Biochemist: A tryptophan on a target strand stands out at this site, among greasy side chains with lysines and arginines nearby. The target is the large ribosomal subunit protein uL30, and we start from a 70-residue minibinder.

Target: MEGVEEKKKKKVPAVPETLKKKRRNFAELKIKRLRKNPKVRKVLQLLRLRQIFNGTFVKLNKASVNMLRIVEPYIAWGYPNLKSVNELIYKRGYGKIKKKRIALTDNALIARSLGKYGIICMEDLIHEIYIVGKRFKEANNFLWPFKLSSPRGGMKKKTTHFVEGGDAGNREDQINRLIRRMN

Starting binder: DDDWAFLDNTDPKVKTKEQLEIFLDIIEDSIEDILESGDLDDEDRIERIEMAEELYKKYKERLEELEENN

A model of the two together, with the target as the first chain:
Amino acid sequence: MEGVEEKKKKKVPAVPETLKKKRRNFAELKIKRLRKNPKVRKVLQLLRLRQIFNGTFVKLNKASVNMLRIVEPYIAWGYPNLKSVNELIYKRGYGKIKKKRIALTDNALIARSLGKYGIICMEDLIHEIYIVGKRFKEANNFLWPFKLSSPRGGMKKKTTHFVEGGDAGNREDQINRLIRRMN
Amino acid sequence: DDDWAFLDNTDPKVKTKEQLEIFLDIIEDSIEDILESGDLDDEDRIERIEMAEELYKKYKERLEELEENN
Repeated sequence: MEGVEEKKKKKVPAVPETLKKKRRNFAELKIKRLRKNPKVRKVLQLLRLRQIFNGTFVKLNKASVNMLRIVEPYIAWGYPNLKSVNELIYKRGYGKIKKKRIALTDNALIARSLGKYGIICMEDLIHEIYIVGKRFKEANNFLWPFKLSSPRGGMKKKTTHFVEGGDAGNREDQINRLIRRMN
Repeated sequence: DDDWAFLDNTDPKVKTKEQLEIFLDIIEDSIEDILESGDLDDEDRIERIEMAEELYKKYKERLEELEENN
């Protein structure tokens, strides 16, 4: 009785009906809004941020900084610390393997795809990203864009409206706090 | 000059009418991609679409408020 996983058809699950409703609602929405800004859309596609609530790493250079300026109102960005990079990759790390999104549960998955660059385990992958190594591009392209959670506490924002006196560390802390709320 | 950054598109600071219109387009593109993509199971699709719909409603209402004040 080897191939017997097919006996799941006893009840109509709510999920397919819910998705059908979402498709209809979206079709109605799309009819009403045809105007698109192609420049912003193109830049977000290049940064691999097509879906809202996604996250990606990017190497900063003149070209990528110019892209960030185009999309700046529509994104958050910053310089995560090593702890944040670790937590992102261990908790939400997926790789692009045979064009599929595969959870990085086994170092062999990494070694098969990136072993030719000397990246054979999760720690090698994290290190390559964090230090902006010679193979940052290949490591980053292997990673599937992160699918982030809704912020804890829903859409309520608890901001402390301080006067923040001249600290570069706050920008780093801001992105790390955001990552922790959504990871 | 070997800096890098992490980007996400979940907490934007859109303020102007034009920015709000563009962000609504971004959310619409996101819903379309979620519906068509094969990278999520159906339950994750529903969850992410609902997150996007909630955000869409928030910024749609903000856009309407700006239009009424003009």

Structural biologist: The binder is modelled with a short strand pairing with the target's strands, followed by two helices. Every structure and change in binding here is computed rather than measured. Each mutant is compared with the template, the best design so far.

Biochemist: Up, down or flat: how is A5L predicted to affect binding?

Structural biologist: Flat. Ala5, on the binder's strand, pairs its backbone with target Val58 and touches Leu60 and Trp77. Leucine keeps all that and reaches Gly78 and Tyr79, so there seems to be room, but little reward for filling it.

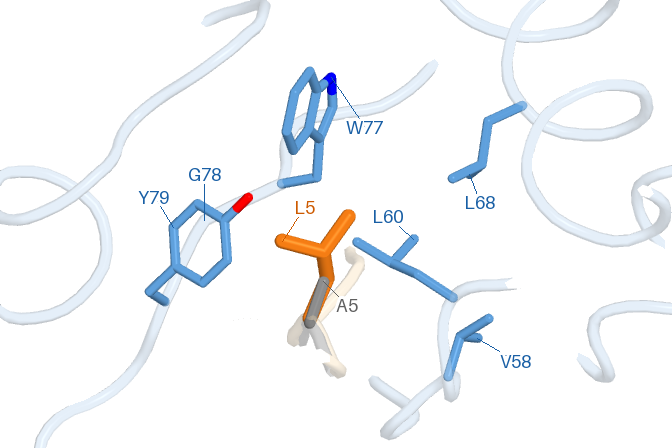
Close-up of A5L by target Val58, Leu60 and Trp77, with the old side chain gray, the new one orange and target residues blue. Only one of the repeated predictions is pictured each time, with dashes for its possible hydrogen bonds; the description keeps to bonds found in a majority of the models.

Biochemist: Suppose we swap in N9L. Is that a predicted upgrade?

Structural biologist: Yes, an upgrade. Asn9, on the same strand, hydrogen-bonds to the target backbone at Leu49, Gln51, Phe53 and Asn54. Leucine bonds to the last two through its own backbone and nestles against Leu44, Leu49 and Ile52. Those greasy neighbours probably suit a hydrocarbon better than an amide. This mutant becomes the template.

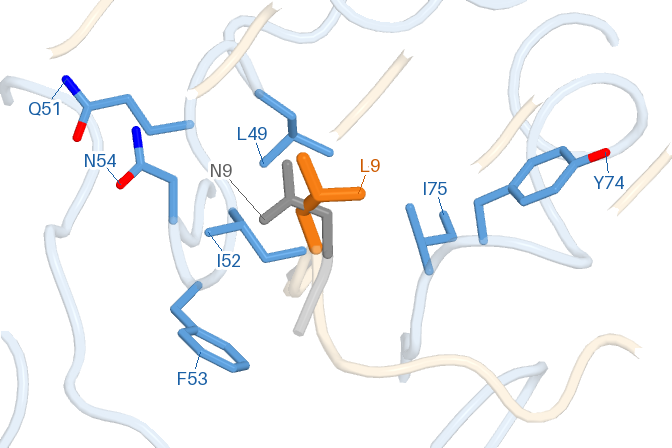
N9L among target Leu49, Ile52, Phe53 and Asn54.

Biochemist: Is D25G expected to bind worse than the new template?

Structural biologist: No, it is equivalent. Asp25, in the binder's first helix, forms a salt bridge with target Arg33 and hydrogen bonds with Arg35 and Lys36. Glycine only grazes Arg33 and Leu34. Neighbouring binder residues pick up contacts with target Leu34, which may compensate.

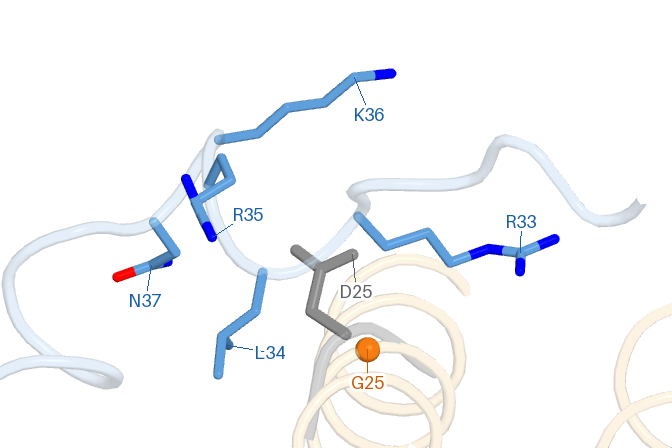
D25G beside target Arg33, Arg35 and Lys36.

Biochemist: Will the modelled grip be less tight after E28W with M51S?

Structural biologist: No, equally tight. In the first helix, Glu28 gives up its salt bridge to target Arg33, while tryptophan spreads over Phe26, Leu29, Lys30 and Arg33. In the second, serine loses most of Met51's contact with target Phe53, Ser149 and Ser150. A gain and a loss could be cancelling, or neither may matter.

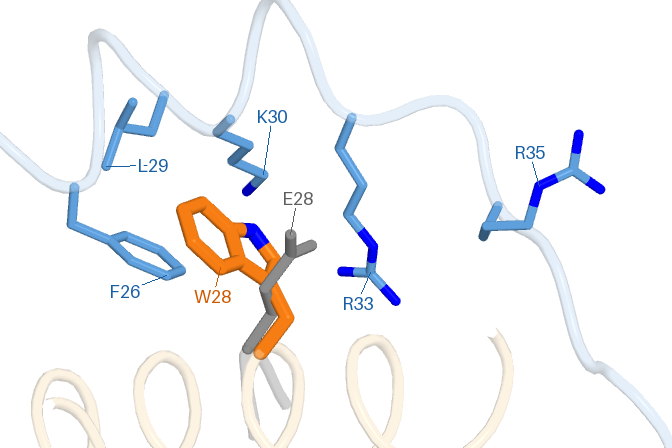
E28W with target Phe26, Leu29, Lys30 and Arg33.

Biochemist: Is predicted binding enhanced by E43K with I49L?

Structural biologist: No, essentially unaltered. Both sit in the second helix. Glu43 only brushes target Val15, and lysine finds no lasting partner, so the charge reversal probably goes unfelt. Leucine leans on target Lys22 as Ile49 does.

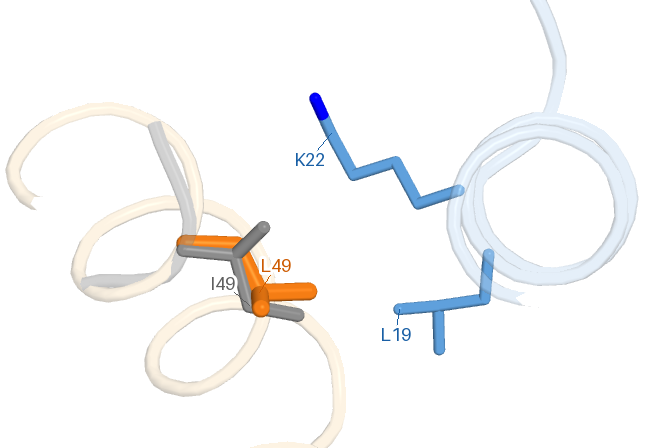
I49L near target Leu19 and Lys22.

Biochemist: Up, down or flat for L35M in the predictions?

Structural biologist: Flat. Leu35, at the end of the first helix, rests on target Arg23 and Phe26. Methionine keeps both and adds Lys22, but the backbone hydrogen bond to Arg23 goes. Either hydrophobic side chain appears to serve.

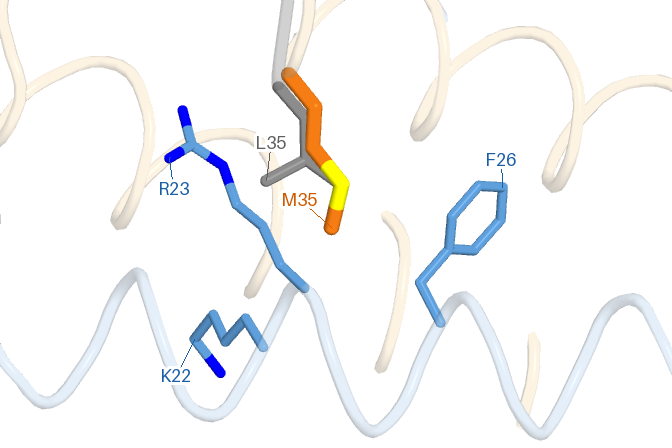
L35M with target Lys22, Arg23 and Phe26.

Biochemist: Would D25S together with E53P be a computed upgrade?

Structural biologist: No, a downgrade. Serine trades Asp25's contacts for a hydrogen bond to target Asn37. In the second helix, Glu53 loses its salt bridge to target Lys22, and proline touches Phe26 instead. Proline lacks the backbone NH a helix needs, and position 25 tolerates even glycine, so I suspect the proline, though this mutant cannot separate them.

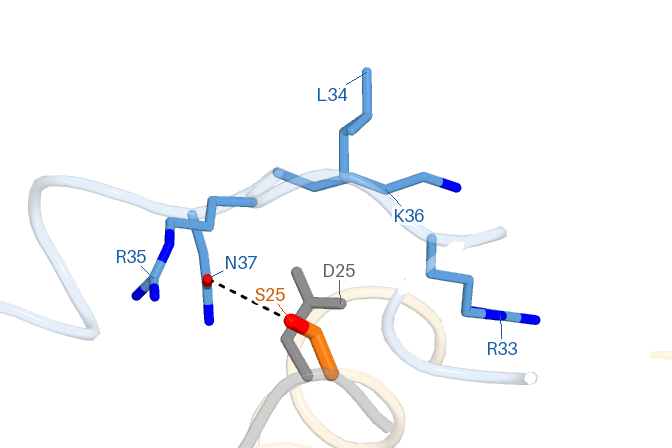
D25S near target Arg33, Lys36 and Asn37.

Biochemist: Is E18R predicted to be a worse binder than the template?

Structural biologist: No, it is equivalent. Glu18, early in the first helix, has no regular partner. Arginine reaches target Lys36 and hydrogen-bonds to its backbone, but a peripheral bond that competes with water may be worth little.

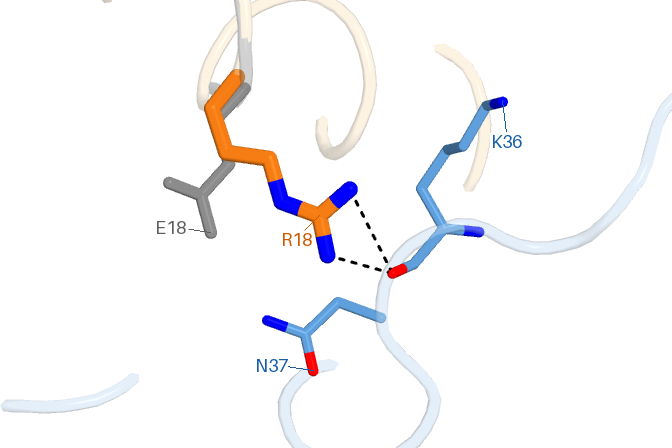
E18R beside target Lys36 and Asn37.

Biochemist: Should we expect looser binding after D25E?

Structural biologist: No, it is modelled as equally tight. The longer acid moves the salt bridge from target Arg33 to Arg35 and bonds to the backbone of Lys36 and Asn37. This basic loop seems to offer interchangeable partners.

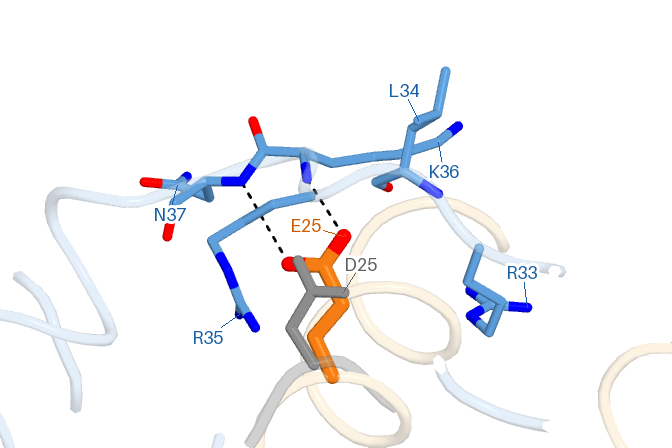
D25E with target Arg33, Arg35, Lys36 and Asn37.

Biochemist: Do L7Q and Q19W together enhance predicted binding?

Structural biologist: No, it is diminished. Leu7, on the binder's strand, sits among target Leu47, Leu49, Val58, Leu68 and Trp77, its backbone paired with Thr56. Glutamine leaves that cluster, touching Ile52 and bonding to Leu49's backbone. In the first helix, tryptophan turns Gln19's faint contact with target Pro73 and Tyr74 into a fuller one. The whole binder shifts, and its Asp3 unpairs from target Leu60. A polar group in a greasy pocket is the likelier cause, but neither swap is isolated.

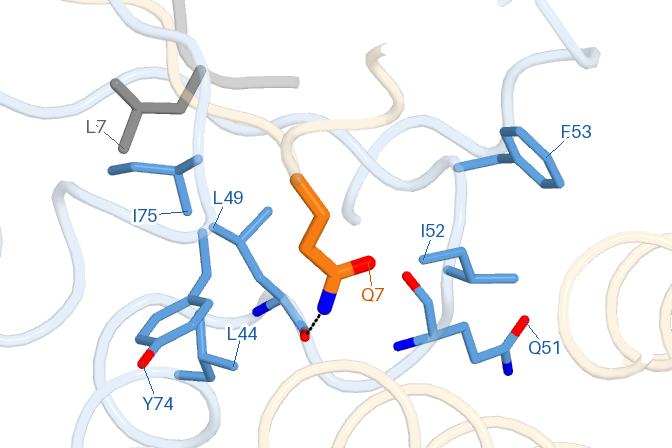
L7Q near target Leu49, Ile52 and Phe53, with the old binder laid onto the new pose.

Biochemist: Which way does D42E send computed binding: up, down or flat?

Structural biologist: Flat. Asp42, at the start of the second helix, touches target Val15 and Leu19, and glutamate keeps only Leu19. Neither acid has a charged partner there, so length probably matters little.

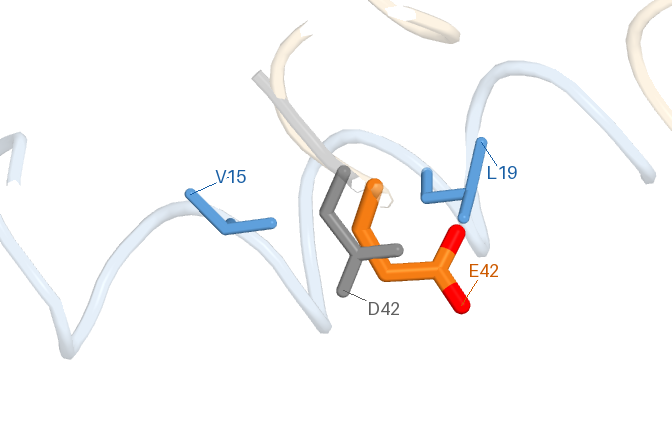
D42E by target Val15 and Leu19.

Biochemist: Suppose T10Y and D42W go in together. An upgrade, by prediction?

Structural biologist: No, more of a wash. Thr10, in the loop after the strand, touches target Asp167. Tyrosine reaches Phe53, Pro151, Met155, Leu178 and Met182, and pairs its backbone with Ala76. Tryptophan at 42 adds target Pro13 and Pro16 to Val15 and Leu19. The contacts don't explain why so much extra surface brings nothing.

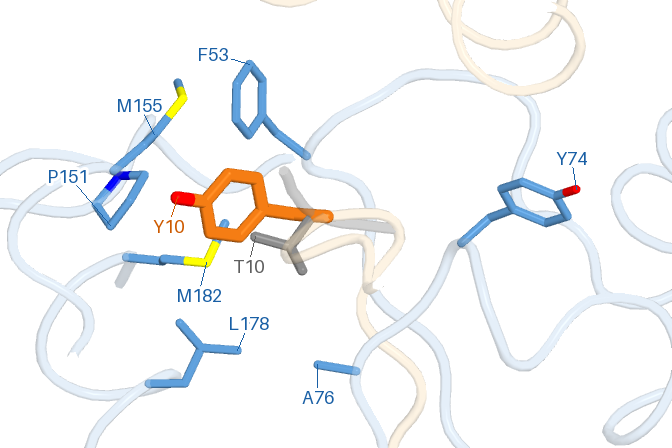
T10Y among target Phe53, Met155, Leu178 and Met182.

Biochemist: Does F6V come out worse at binding in the model?

Structural biologist: Yes, it is worse. Phe6, mid-strand, fills a pocket lined by target Phe57, Pro80, Leu88, Phe146, Leu148 and Ile179, and its backbone pairs with Gly78. Valine loses both pocket and pairing, and merely skims the target's strands. Binder Leu9 also loses target Leu44 and Leu49. Valine is presumably too short to anchor the strand.

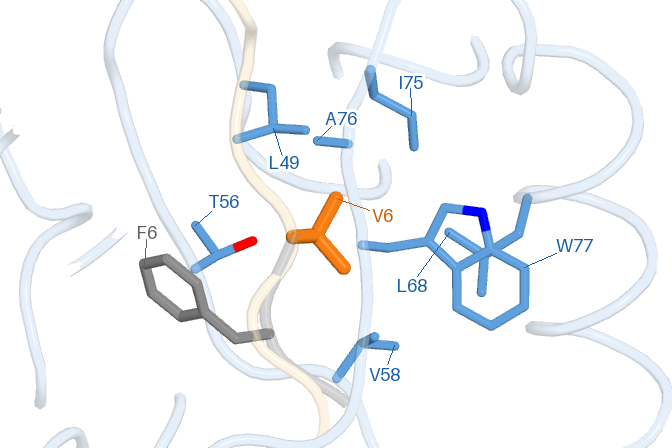
F6V with target Thr56, Ile75, Ala76 and Trp77.

Biochemist: Is the target expected to be held less tightly after W4Y with D29E?

Structural biologist: No, equally tightly. Trp4, at the start of the strand, lies against target Phe57, Pro80, Val85, Tyr130 and Val132. Tyrosine loses Val85, adds Ile129 and Phe136, and bonds to Pro80's backbone. In the first helix, glutamate keeps Asp29's salt bridge to target Arg41 but drops the one to Arg35. Each swap preserves the basic chemistry, which may be enough.

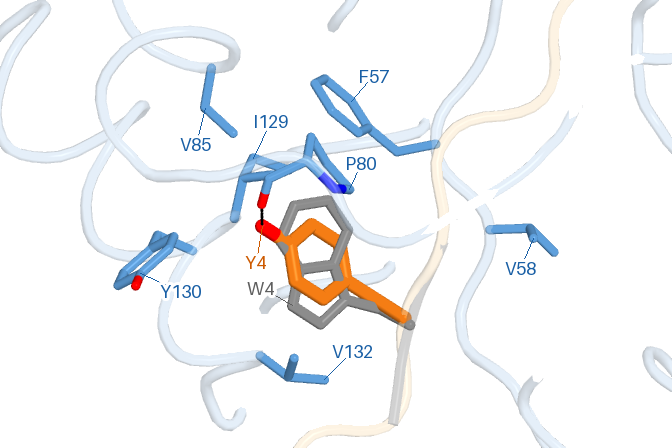
W4Y among target Phe57, Pro80, Tyr130 and Val132.

Biochemist: Is modelled binding enhanced by D8N with E50D?

Structural biologist: Yes, enhanced. Asp8, on the strand, pairs its backbone with target Ala76 and touches Met182. Asparagine keeps both and adds hydrogen bonds to the backbone of Phe53 and Asn54, plausibly because an amide can donate where a carboxylate cannot. In the second helix, Glu50 merely rests against target Lys22, whereas aspartate forms a salt bridge with it. Binder Thr10 also pairs with target Tyr74. Either swap could be responsible, and both enter the template.

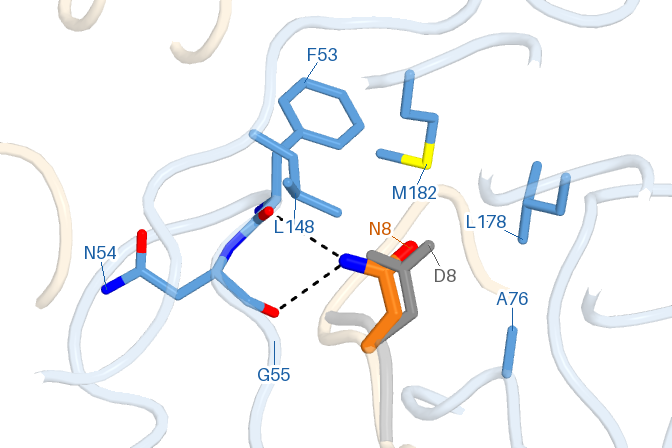
D8N with target Phe53, Asn54, Ala76 and Met182.

Biochemist: On that template, is the prediction for D29N up, down or flat?

Structural biologist: Flat. Asp29's salt bridges to target Arg35 and Arg41 give way to hydrogen bonds with Arg33 and Arg41. Binder Glu32 takes up a salt bridge with Arg41, perhaps covering for the lost charge.

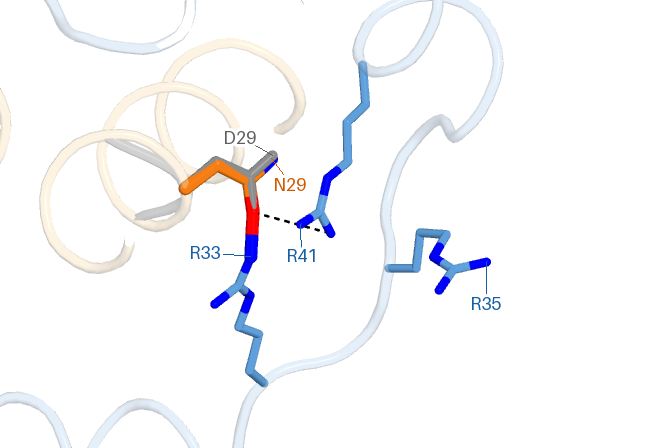
D29N with target Arg33, Arg35 and Arg41.

Biochemist: Would swapping in V14I and Y56F upgrade predicted binding?

Structural biologist: No, another wash. Val14, in the loop before the first helix, touches target Glu164, and isoleucine only grazes that stretch. In the second helix, phenylalanine keeps Tyr56's contact with target Leu29 and adds Arg33, so the hydroxyl looks dispensable.

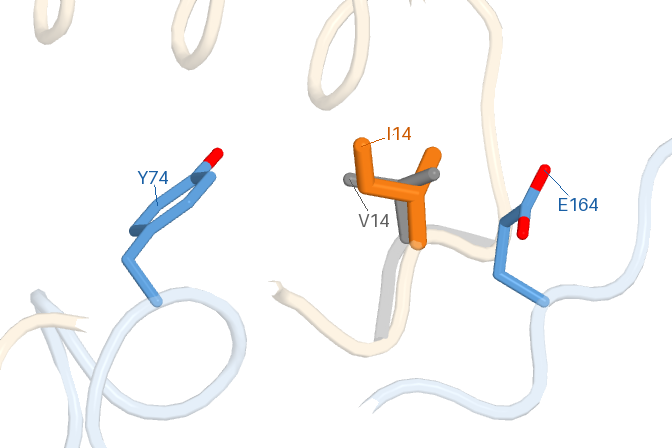
V14I near target Tyr74 and Glu164.

Biochemist: Which design comes out best overall?

Structural biologist: The one carrying N9L, D8N and E50D. It is predicted to bind far better than the start, with a confidently modelled interface.

Final binder: DDDWAFLNLTDPKVKTKEQLEIFLDIIEDSIEDILESGDLDDEDRIERIDMAEELYKKYKERLEELEENN

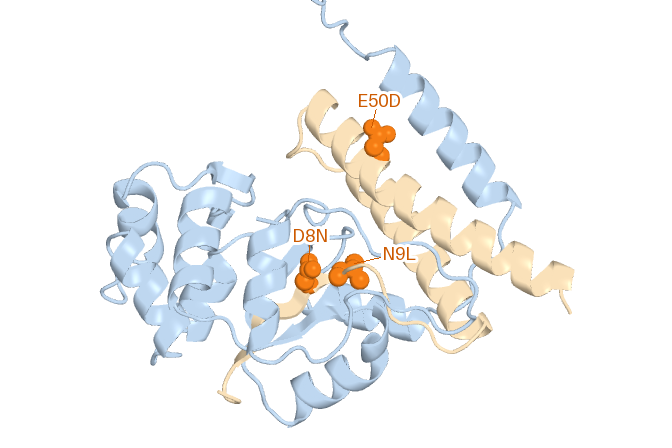
The whole final complex, with the target pale blue, the binder pale orange and the side chains that differ from the start as orange spheres.

Biochemist: So what does this target want from a binder?

Structural biologist: The predictions favor a strand, binder residues 4 to 9, that pairs with the target's backbone and fills the hydrophobic pockets alongside. That means an aromatic at 4, phenylalanine at 6, and leucines at 7 and 9, with direct single-swap evidence for 6 and 9. They also favor asparagine at 8, bonding to the target backbone, together with aspartate at 50, facing target Lys22.

The helices look more forgiving. Acids at binder positions 25, 28 and 29 meet target arginines, yet each can be replaced with little predicted change, and extra bulk at 5, 10 or 42 brings no evident gain. The predictions argue against shrinking Phe6 and, less certainly because those swaps come paired with others, against a polar residue at 7 or a proline within the second helix.